Engineer: How does a small binder hold on to a site that mixes hydrophobic patches, exposed backbone and many arginines? The target is a HIRAN domain-containing protein from Rhodospirillales.

Target sequence: MTDLSASTGGRAVAAAGDFNPYAAYAEQATGGARNIVKFRKGRFFYGQDDVEIPPGTRLVADMAGARVGWVRWRDGRPTDEVMVLIGEGVAPPRRDELGDRDRELWETDERGDPKDPWQLTNHLPLIGPETGDRFLFATSTRGGIGAIGVLARAYGTLYRQKPGKLPVVELEASDYAHPNKAYGRVDVPVLELVDWVEEAGFLTPAPEAPEPEPRQEPPRAADAMQQGSDSGAGRRTRF

Starting minibinder: MIEILREILEALKDGEDFNFSDASPEVKYYILALISYYYYYNDDDDGDDDDDFFSLEEFIEYLFSQ

The predicted pose of the binder on its target:
Amino acid sequence: MTDLSASTGGRAVAAAGDFNPYAAYAEQATGGARNIVKFRKGRFFYGQDDVEIPPGTRLVADMAGARVGWVRWRDGRPTDEVMVLIGEGVAPPRRDELGDRDRELWETDERGDPKDPWQLTNHLPLIGPETGDRFLFATSTRGGIGAIGVLARAYGTLYRQKPGKLPVVELEASDYAHPNKAYGRVDVPVLELVDWVEEAGFLTPAPEAPEPEPRQEPPRAADAMQQGSDSGAGRRTRF
Amino acid sequence: MIEILREILEALKDGEDFNFSDASPEVKYYILALISYYYYYNDDDDGDDDDDFFSLEEFIEYLFSQ
């Protein structure tokens, strides 16, 4: 493993149901958000240094940590986040509850069209099978959300046949022809279910009371901000 | 399983809250897919477009027929 990515461990947080969003956000910023996995142009990368993850790499998917919700973007960086654990059985807020409904105030995309600052986002924790290194696949793209959805369906279908096990996914890419020929082919991530491992080998420690870690914030050199996985506003401790 | 997904779909369409804490873990993962796809397929064009390959409801049935 390179240099102590997110595998240096998650911090314990208060028990489930803790309503303090700043405590949960701070832990994400210090443990999970640091090793964000992004998919870009047919390849996977993690961390602020954009370390490539080779195609065919196998990671354990921590399905119990899967989240869905919204990340707000401005100037290419996340400013707010509302994510829920799917296992808690409570839905994320609806888009119309989030504000920012005056389209004249929205930024524009590369084509000049208004772009909703609130992006529906999925988070899927991933774990290195040999190192225990922890990563977070964060995505708001149709392809990424689709890949997580396919994995989630397969996991749900096989759940009772695989008690106490987590899926192992192989990171791959595929493509399709965009309906608008001007875009050409679009790369999409594939999280191919290829094996199963015992969940007990990958349980995380119980959370401790949250505390702000002194996080050395990299210069806003923006390279990490360009990766979409900065949708993990967890790189910032403010809400 | 299909009934809870239909109930959640209707709540999403009606702008109502819903809760699925009593659903089994396997069903919760189907609900993850449903919520995510609802917001992608139910933007201005997908919800009313009869020419799409799948409506949201057809997509849900496809998920369970596989």

Analyst: Each kind of surface calls for its own partner: a nonpolar side chain, a hydrogen bond or an opposite charge. All structures and binding changes here are computed predictions, not observations. Each round is compared with the reference, the best design so far.

Engineer: What do L32M and Y40F do in the binder's second helix?

Analyst: The predicted effect is positive, and both swaps carry forward. Flexible Met32 keeps leucine's contacts with target Val68 and Ile86 and also reaches Ala66 and Asn122. Phe40 lies against target Arg142, as tyrosine did. Their contributions can't be separated.

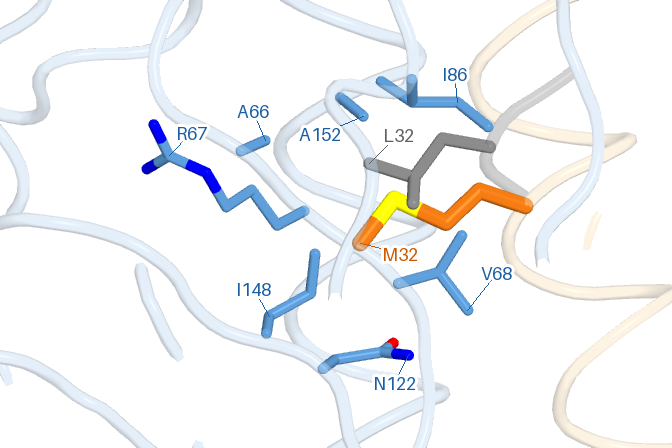
L32M near target Ala66, Val68, Ile86 and Asn122, with the old side chain gray, the new one orange and target residues blue. In every panel, a dashed line is a polar contact in that particular model; only those that persist from model to model count as bonds in the text.

Engineer: And F20L, in the loop before that helix?

Analyst: Predicted binding is greatly reduced, so the reference stays. Phe20 covers target Ile86, Gly89, Val90 and Ala91, and forms a backbone hydrogen bond with Gly89. With leucine, no reliable bound arrangement emerges, suggesting that this patch needs the broad ring.

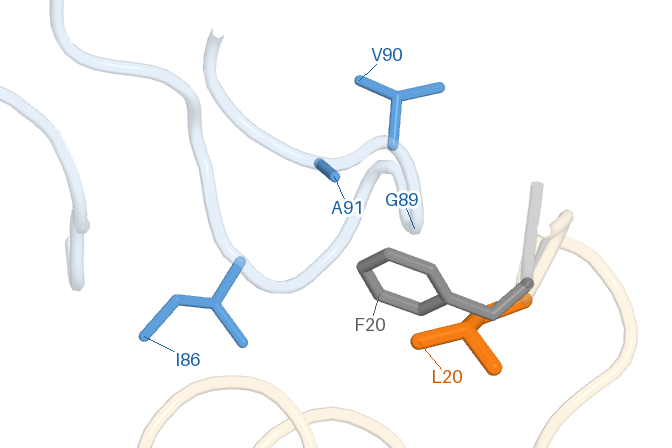
F20L beside target Ile86, Gly89, Val90 and Ala91.

Engineer: What about Y30I, with F40Y restoring that tyrosine?

Analyst: The modelled interface deteriorates, and both are dropped. The new residues still touch target Arg153 and Arg142, respectively, but the binder shifts and its Asp17 loses a salt bridge to target Arg94.

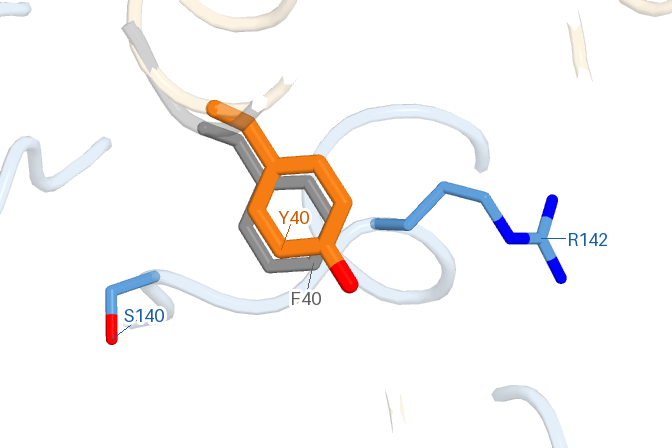
F40Y beside target Ser140 and Arg142.

Engineer: How does Y29V fare, mid-helix?

Analyst: It is predicted to improve binding and joins the reference. Valine gives up tyrosine's contact with target Ile86 and hydrogen bond to the Met63 backbone, but still touches Met63, Ala152 and Tyr155. Binder Glu26 gains contacts with target Tyr155 and Tyr159, so the smaller side chain may let the helix settle better.

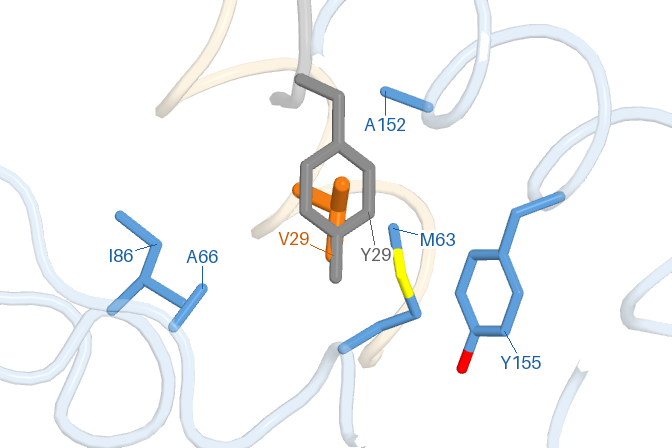
Y29V among target Met63, Ile86, Ala152 and Tyr155.

Engineer: Suppose that helix takes P25W and I35M?

Analyst: The predicted effect is strongly negative, and neither is kept. Pro25 rests on target Tyr159 and Ile35 on target Pro92, whereas the variant has no dependable placement. Tryptophan may be too bulky, but either swap could be responsible.

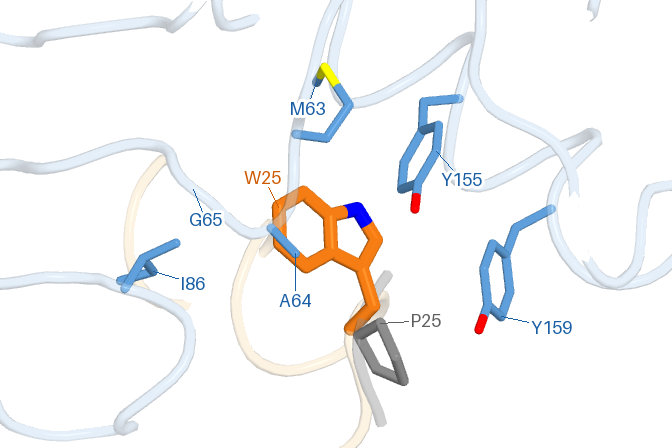
P25W laid onto the earlier design's pose, near target Tyr155 and Tyr159.

Engineer: What happens with G15D and Y39I?

Analyst: The modelled interface deteriorates sharply, so the reference stands. The backbone of loop residue Gly15 hydrogen-bonds to target Arg94, and helical Tyr39 lies against target Trp70 and Leu120. The variant finds no convincing fit, perhaps for want of glycine's flexibility, the aromatic ring, or both.

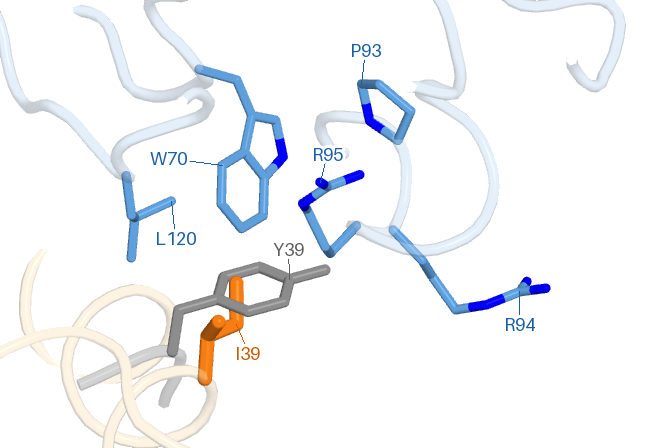
Y39I near target Trp70, Arg94 and Leu120.

Engineer: And E26D, with S65E in the binder's tail?

Analyst: Predicted binding is essentially unchanged, and neither carries forward. The shorter Asp26 keeps target Tyr159 but loses Tyr155, Gly156 and a salt bridge to Arg160. Glu65 only grazes target Arg153, where serine made hydrogen bonds. These losses don't explain the level outcome.

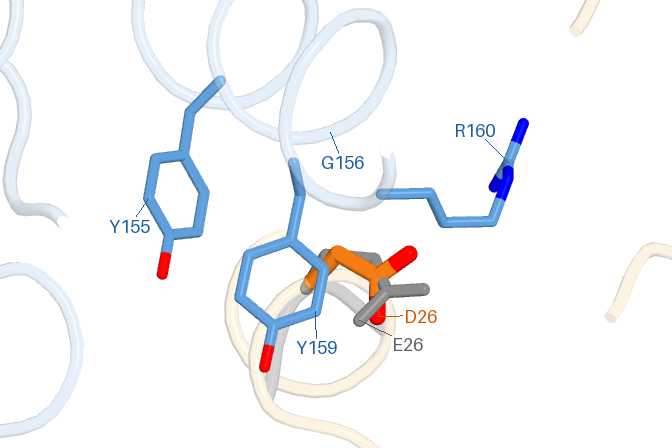
E26D near target Tyr155, Gly156, Tyr159 and Arg160.

Engineer: What of F18I in the loop and Y62D in the third helix?

Analyst: The predicted effect is about neutral, leaving the reference in place. Phe18 contacts target Ala91, and Tyr62 contacts target Val150 and Arg153; their replacements only brush the surface. New contacts from binder Lys28 and Val29 to target Ile86 may compensate.

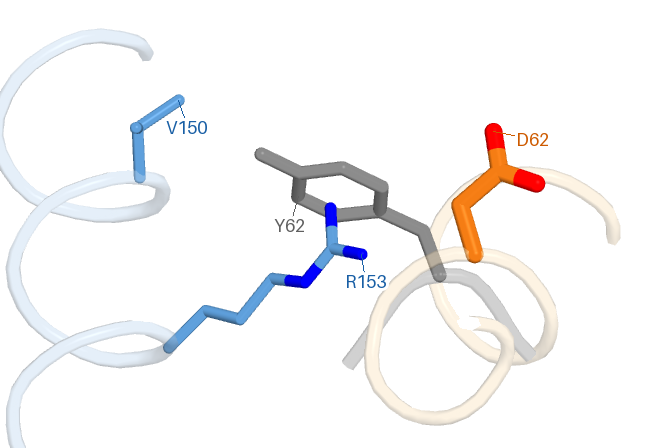
Y62D beside target Val150 and Arg153.

Engineer: How about D43Y and D44N, at the second helix's end?

Analyst: The modelled interface improves, and both enter the reference. Neither aspartate had a lasting contact. Tyr43 now lies against target Trp70 and Arg95, while Asn44 touches target Gln119 and hydrogen-bonds to the backbone of Trp118 and Leu120. An amide can donate hydrogen bonds that a carboxylate cannot, plausibly suiting this exposed strand.

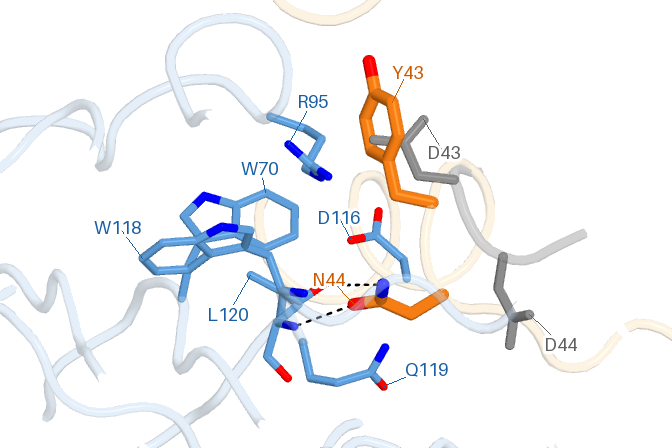
D43Y and D44N near target Trp70, Arg95, Trp118, Gln119 and Leu120, with the old binder laid onto the new pose.

Engineer: Then Y43Q with Y62D?

Analyst: That pair is predicted to impair binding and is set aside. Gln43 hydrogen-bonds to target Asp116 and Trp118 but leaves Arg95, and binder Asn44 loses its own bond to Trp118. Asp62 loses target Val150 and a hydrogen bond to Arg153. Since Y62D was tolerated in another pairing, losing the Tyr43 ring seems the likelier cause.

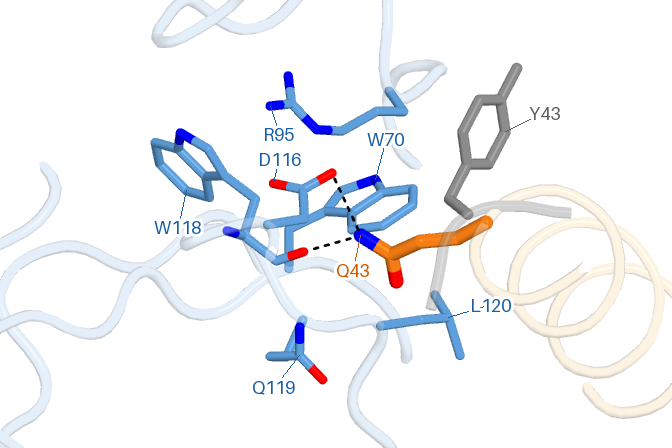
Y43Q near target Trp70, Arg95, Asp116 and Trp118.

Engineer: What do F53Y and F54M do after the binder's acidic stretch?

Analyst: Predicted binding stays about the same, so neither is adopted. Tyr53 trades target Tyr176 for contacts with Arg142, Gly143 and Val188. Met54 loses phenylalanine's contact with target Phe239, and both positions lose backbone hydrogen bonds to Arg142. Gains and losses may cancel.

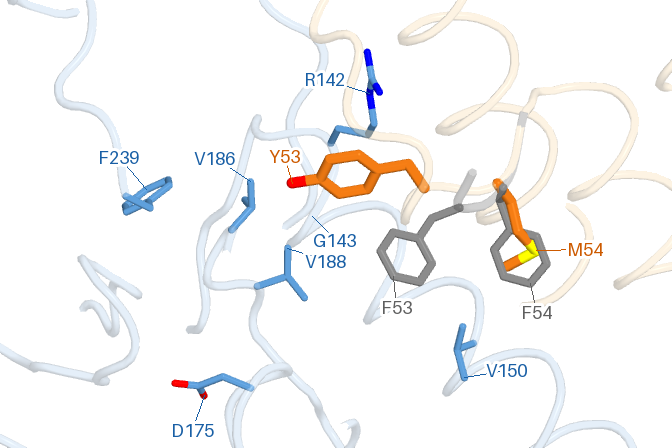
F53Y and F54M near target Arg142, Gly143, Val188 and Phe239.

Engineer: And K28R with N44Q, both in the second helix?

Analyst: The predicted effect is negative, and the reference holds. Arg28 preserves lysine's hydrogen bond to the target Gly87 backbone and adds contact with Ile86. Gln44 keeps the bond to target Trp118 but loses the one to Leu120, perhaps because it is too long to make both.

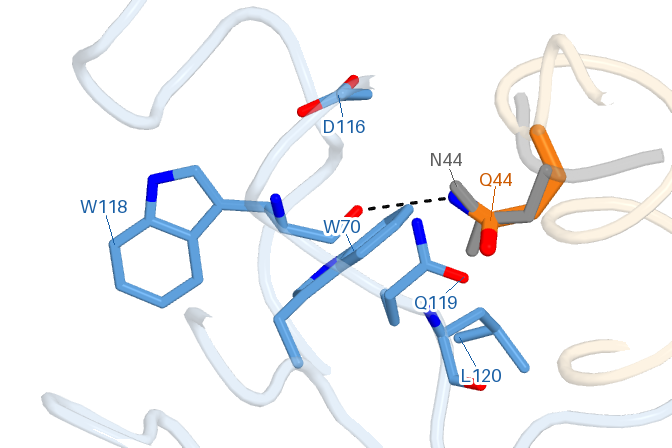
N44Q beside target Trp118, Gln119 and Leu120.

Engineer: What comes of S21R and Y62H?

Analyst: Predicted binding hardly changes, and neither is retained. Loop residue 21 bonds to target Gly89 through its backbone, which arginine does too. His62 keeps tyrosine's interactions with target Arg153 but loses Val150.

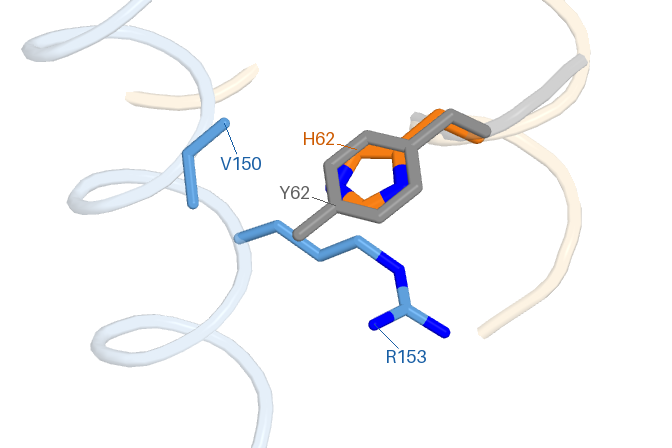
Y62H beside target Val150 and Arg153.

Engineer: What if F53Y comes with I8V, in the first helix?

Analyst: Predicted binding is improved, giving a new reference. Tyr53 loses the backbone bond to target Arg142, but lies against Arg142, Gly143 and Gly146 while keeping Tyr176. Binder Asp48 and Asp52 gain contacts with target Pro179 and Ala177, respectively. Keeping Phe54 may matter this time. Residue 8 makes no persistent target contact either way, though an indirect effect is possible.

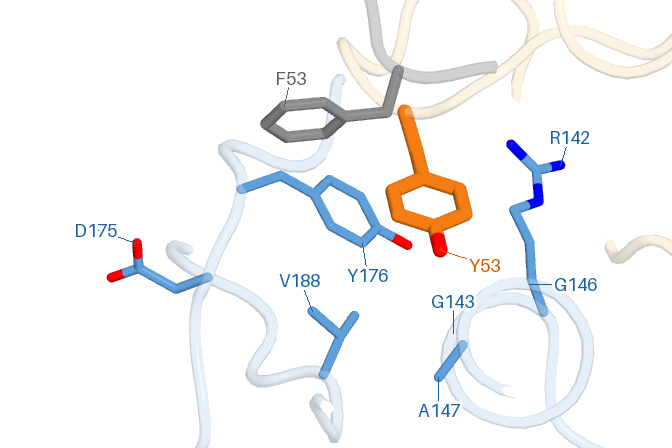
F53Y near target Arg142, Gly143, Gly146 and Tyr176.

Engineer: How does K28R do alongside F40W?

Analyst: The modelled interface is about as good as before, so the reference remains. Arg28 again bonds to target Gly87. Trp40 keeps target Arg142 and Ile145 and exchanges contact with Thr141 for a hydrogen bond to the Ser140 backbone, while binder Asp45 loses its salt bridge to Arg142.

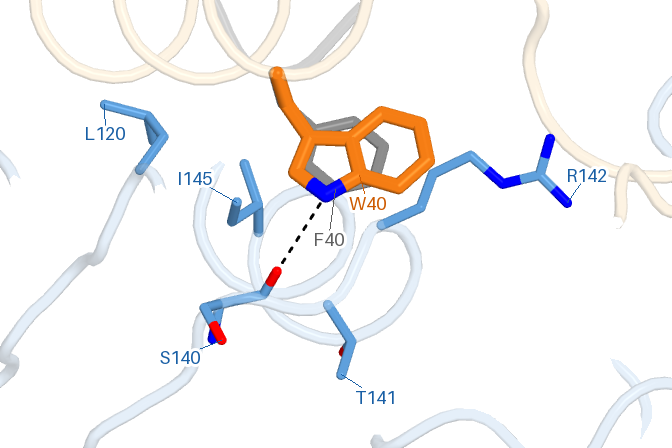
F40W near target Ser140, Thr141, Arg142 and Ile145.

Engineer: And the loop swaps E16F and D17S?

Analyst: Predicted binding is reduced, and both are discarded. Glu16 only skims target Arg94, but Asp17 forms a salt bridge with it and touches Arg236. Neither replacement holds a contact, so removing negative charge beside these arginines is a plausible cause.

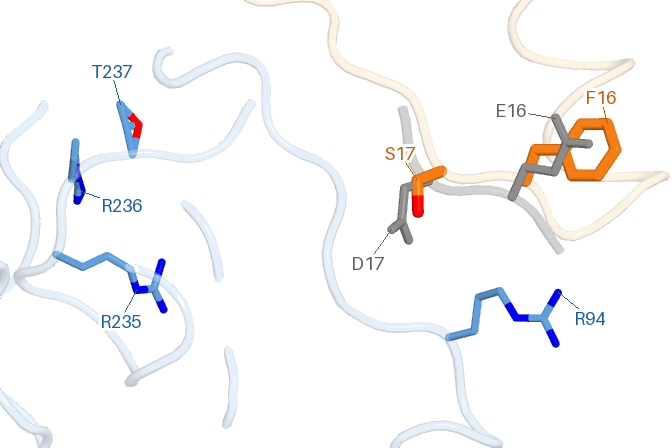
E16F and D17S near target Arg94 and Arg236.

Engineer: What about N44D, with L63R in the third helix?

Analyst: Together they are predicted to impair binding severely, so neither stays. Asp44 loses asparagine's hold on target Trp118, Gln119 and Leu120, consistent with that strand preferring a donor. Arg63 meets target Gly149, which leucine scarcely reached, and the binder shifts.

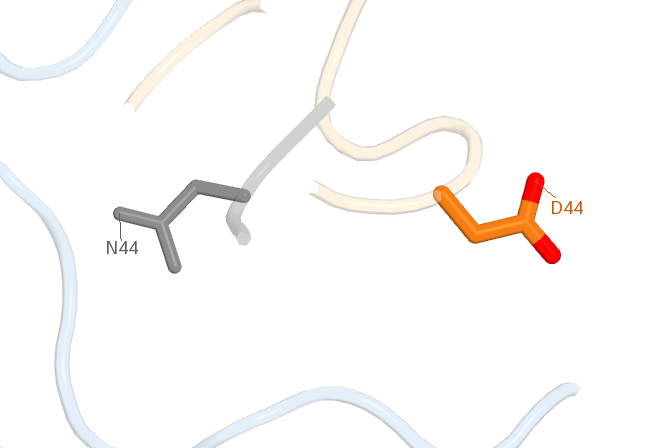
N44D, with the old binder laid onto the new pose and no target residue close enough to be drawn.

Engineer: And L63R with the loop swap N19Q?

Analyst: The modelled interface deteriorates, and the reference is kept. Gln19 loses asparagine's contact with target Arg238. Arg63 makes only glancing contacts, including target Arg153, whose like charge may be unfavorable. Both pairs containing L63R lose ground, but neither isolates it.

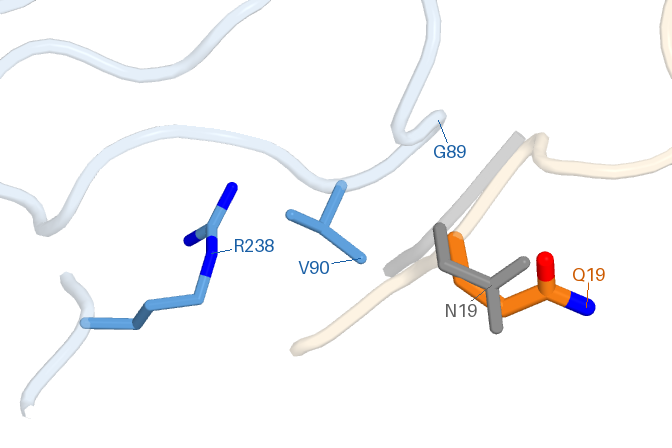
N19Q near target Gly89, Val90 and Arg238.

Engineer: Which design is best overall?

Analyst: The one carrying I8V, Y29V, L32M, Y40F, D43Y, D44N and F53Y. Its predicted binding is greatly improved over the start, with a confidently modelled interface.

Final sequence: MIEILREVLEALKDGEDFNFSDASPEVKVYIMALISYYYFYNYNDDGDDDDDYFSLEEFIEYLFSQ

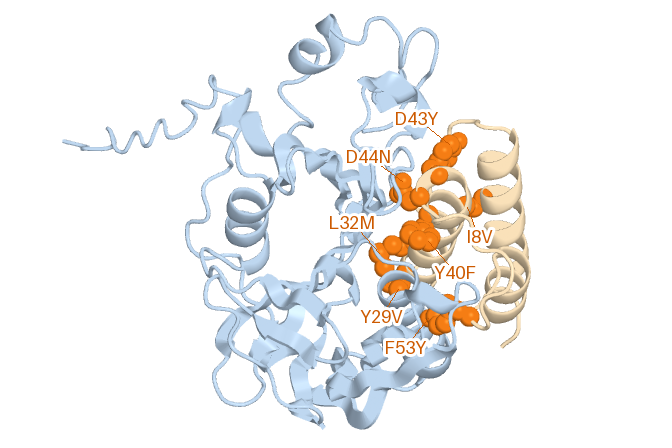
The final complex, with the target pale blue, the binder pale orange and side chains that differ from the start as orange spheres.

Engineer: So what does this target want from a binder?

Analyst: The predictions favor an aromatic ring at binder position 20, over target Ile86 and Gly89 to Ala91, and compact valine at 29. Those two rest on single swaps; the remaining preferences are inferred from pairs.

The second helix does well with methionine at 32, tyrosines at 39 and 43 against target Trp70, an aromatic at 40 against Arg142, and asparagine at 44 for the exposed strand. In the loops, the predictions favor binder Asp17 facing target Arg94, and Tyr53 near target Arg142 with binder Phe54 retained. Binder positions 18, 21, 28 and 62 appear more tolerant.

They argue against leucine at 20 and, less directly, against aspartate or glutamine at 44, arginine at 63 and removing the charge at 17. Binder Gly15, Pro25, Ile35 and Tyr39 are best left alone, since the paired swaps there leave no credible modelled complex.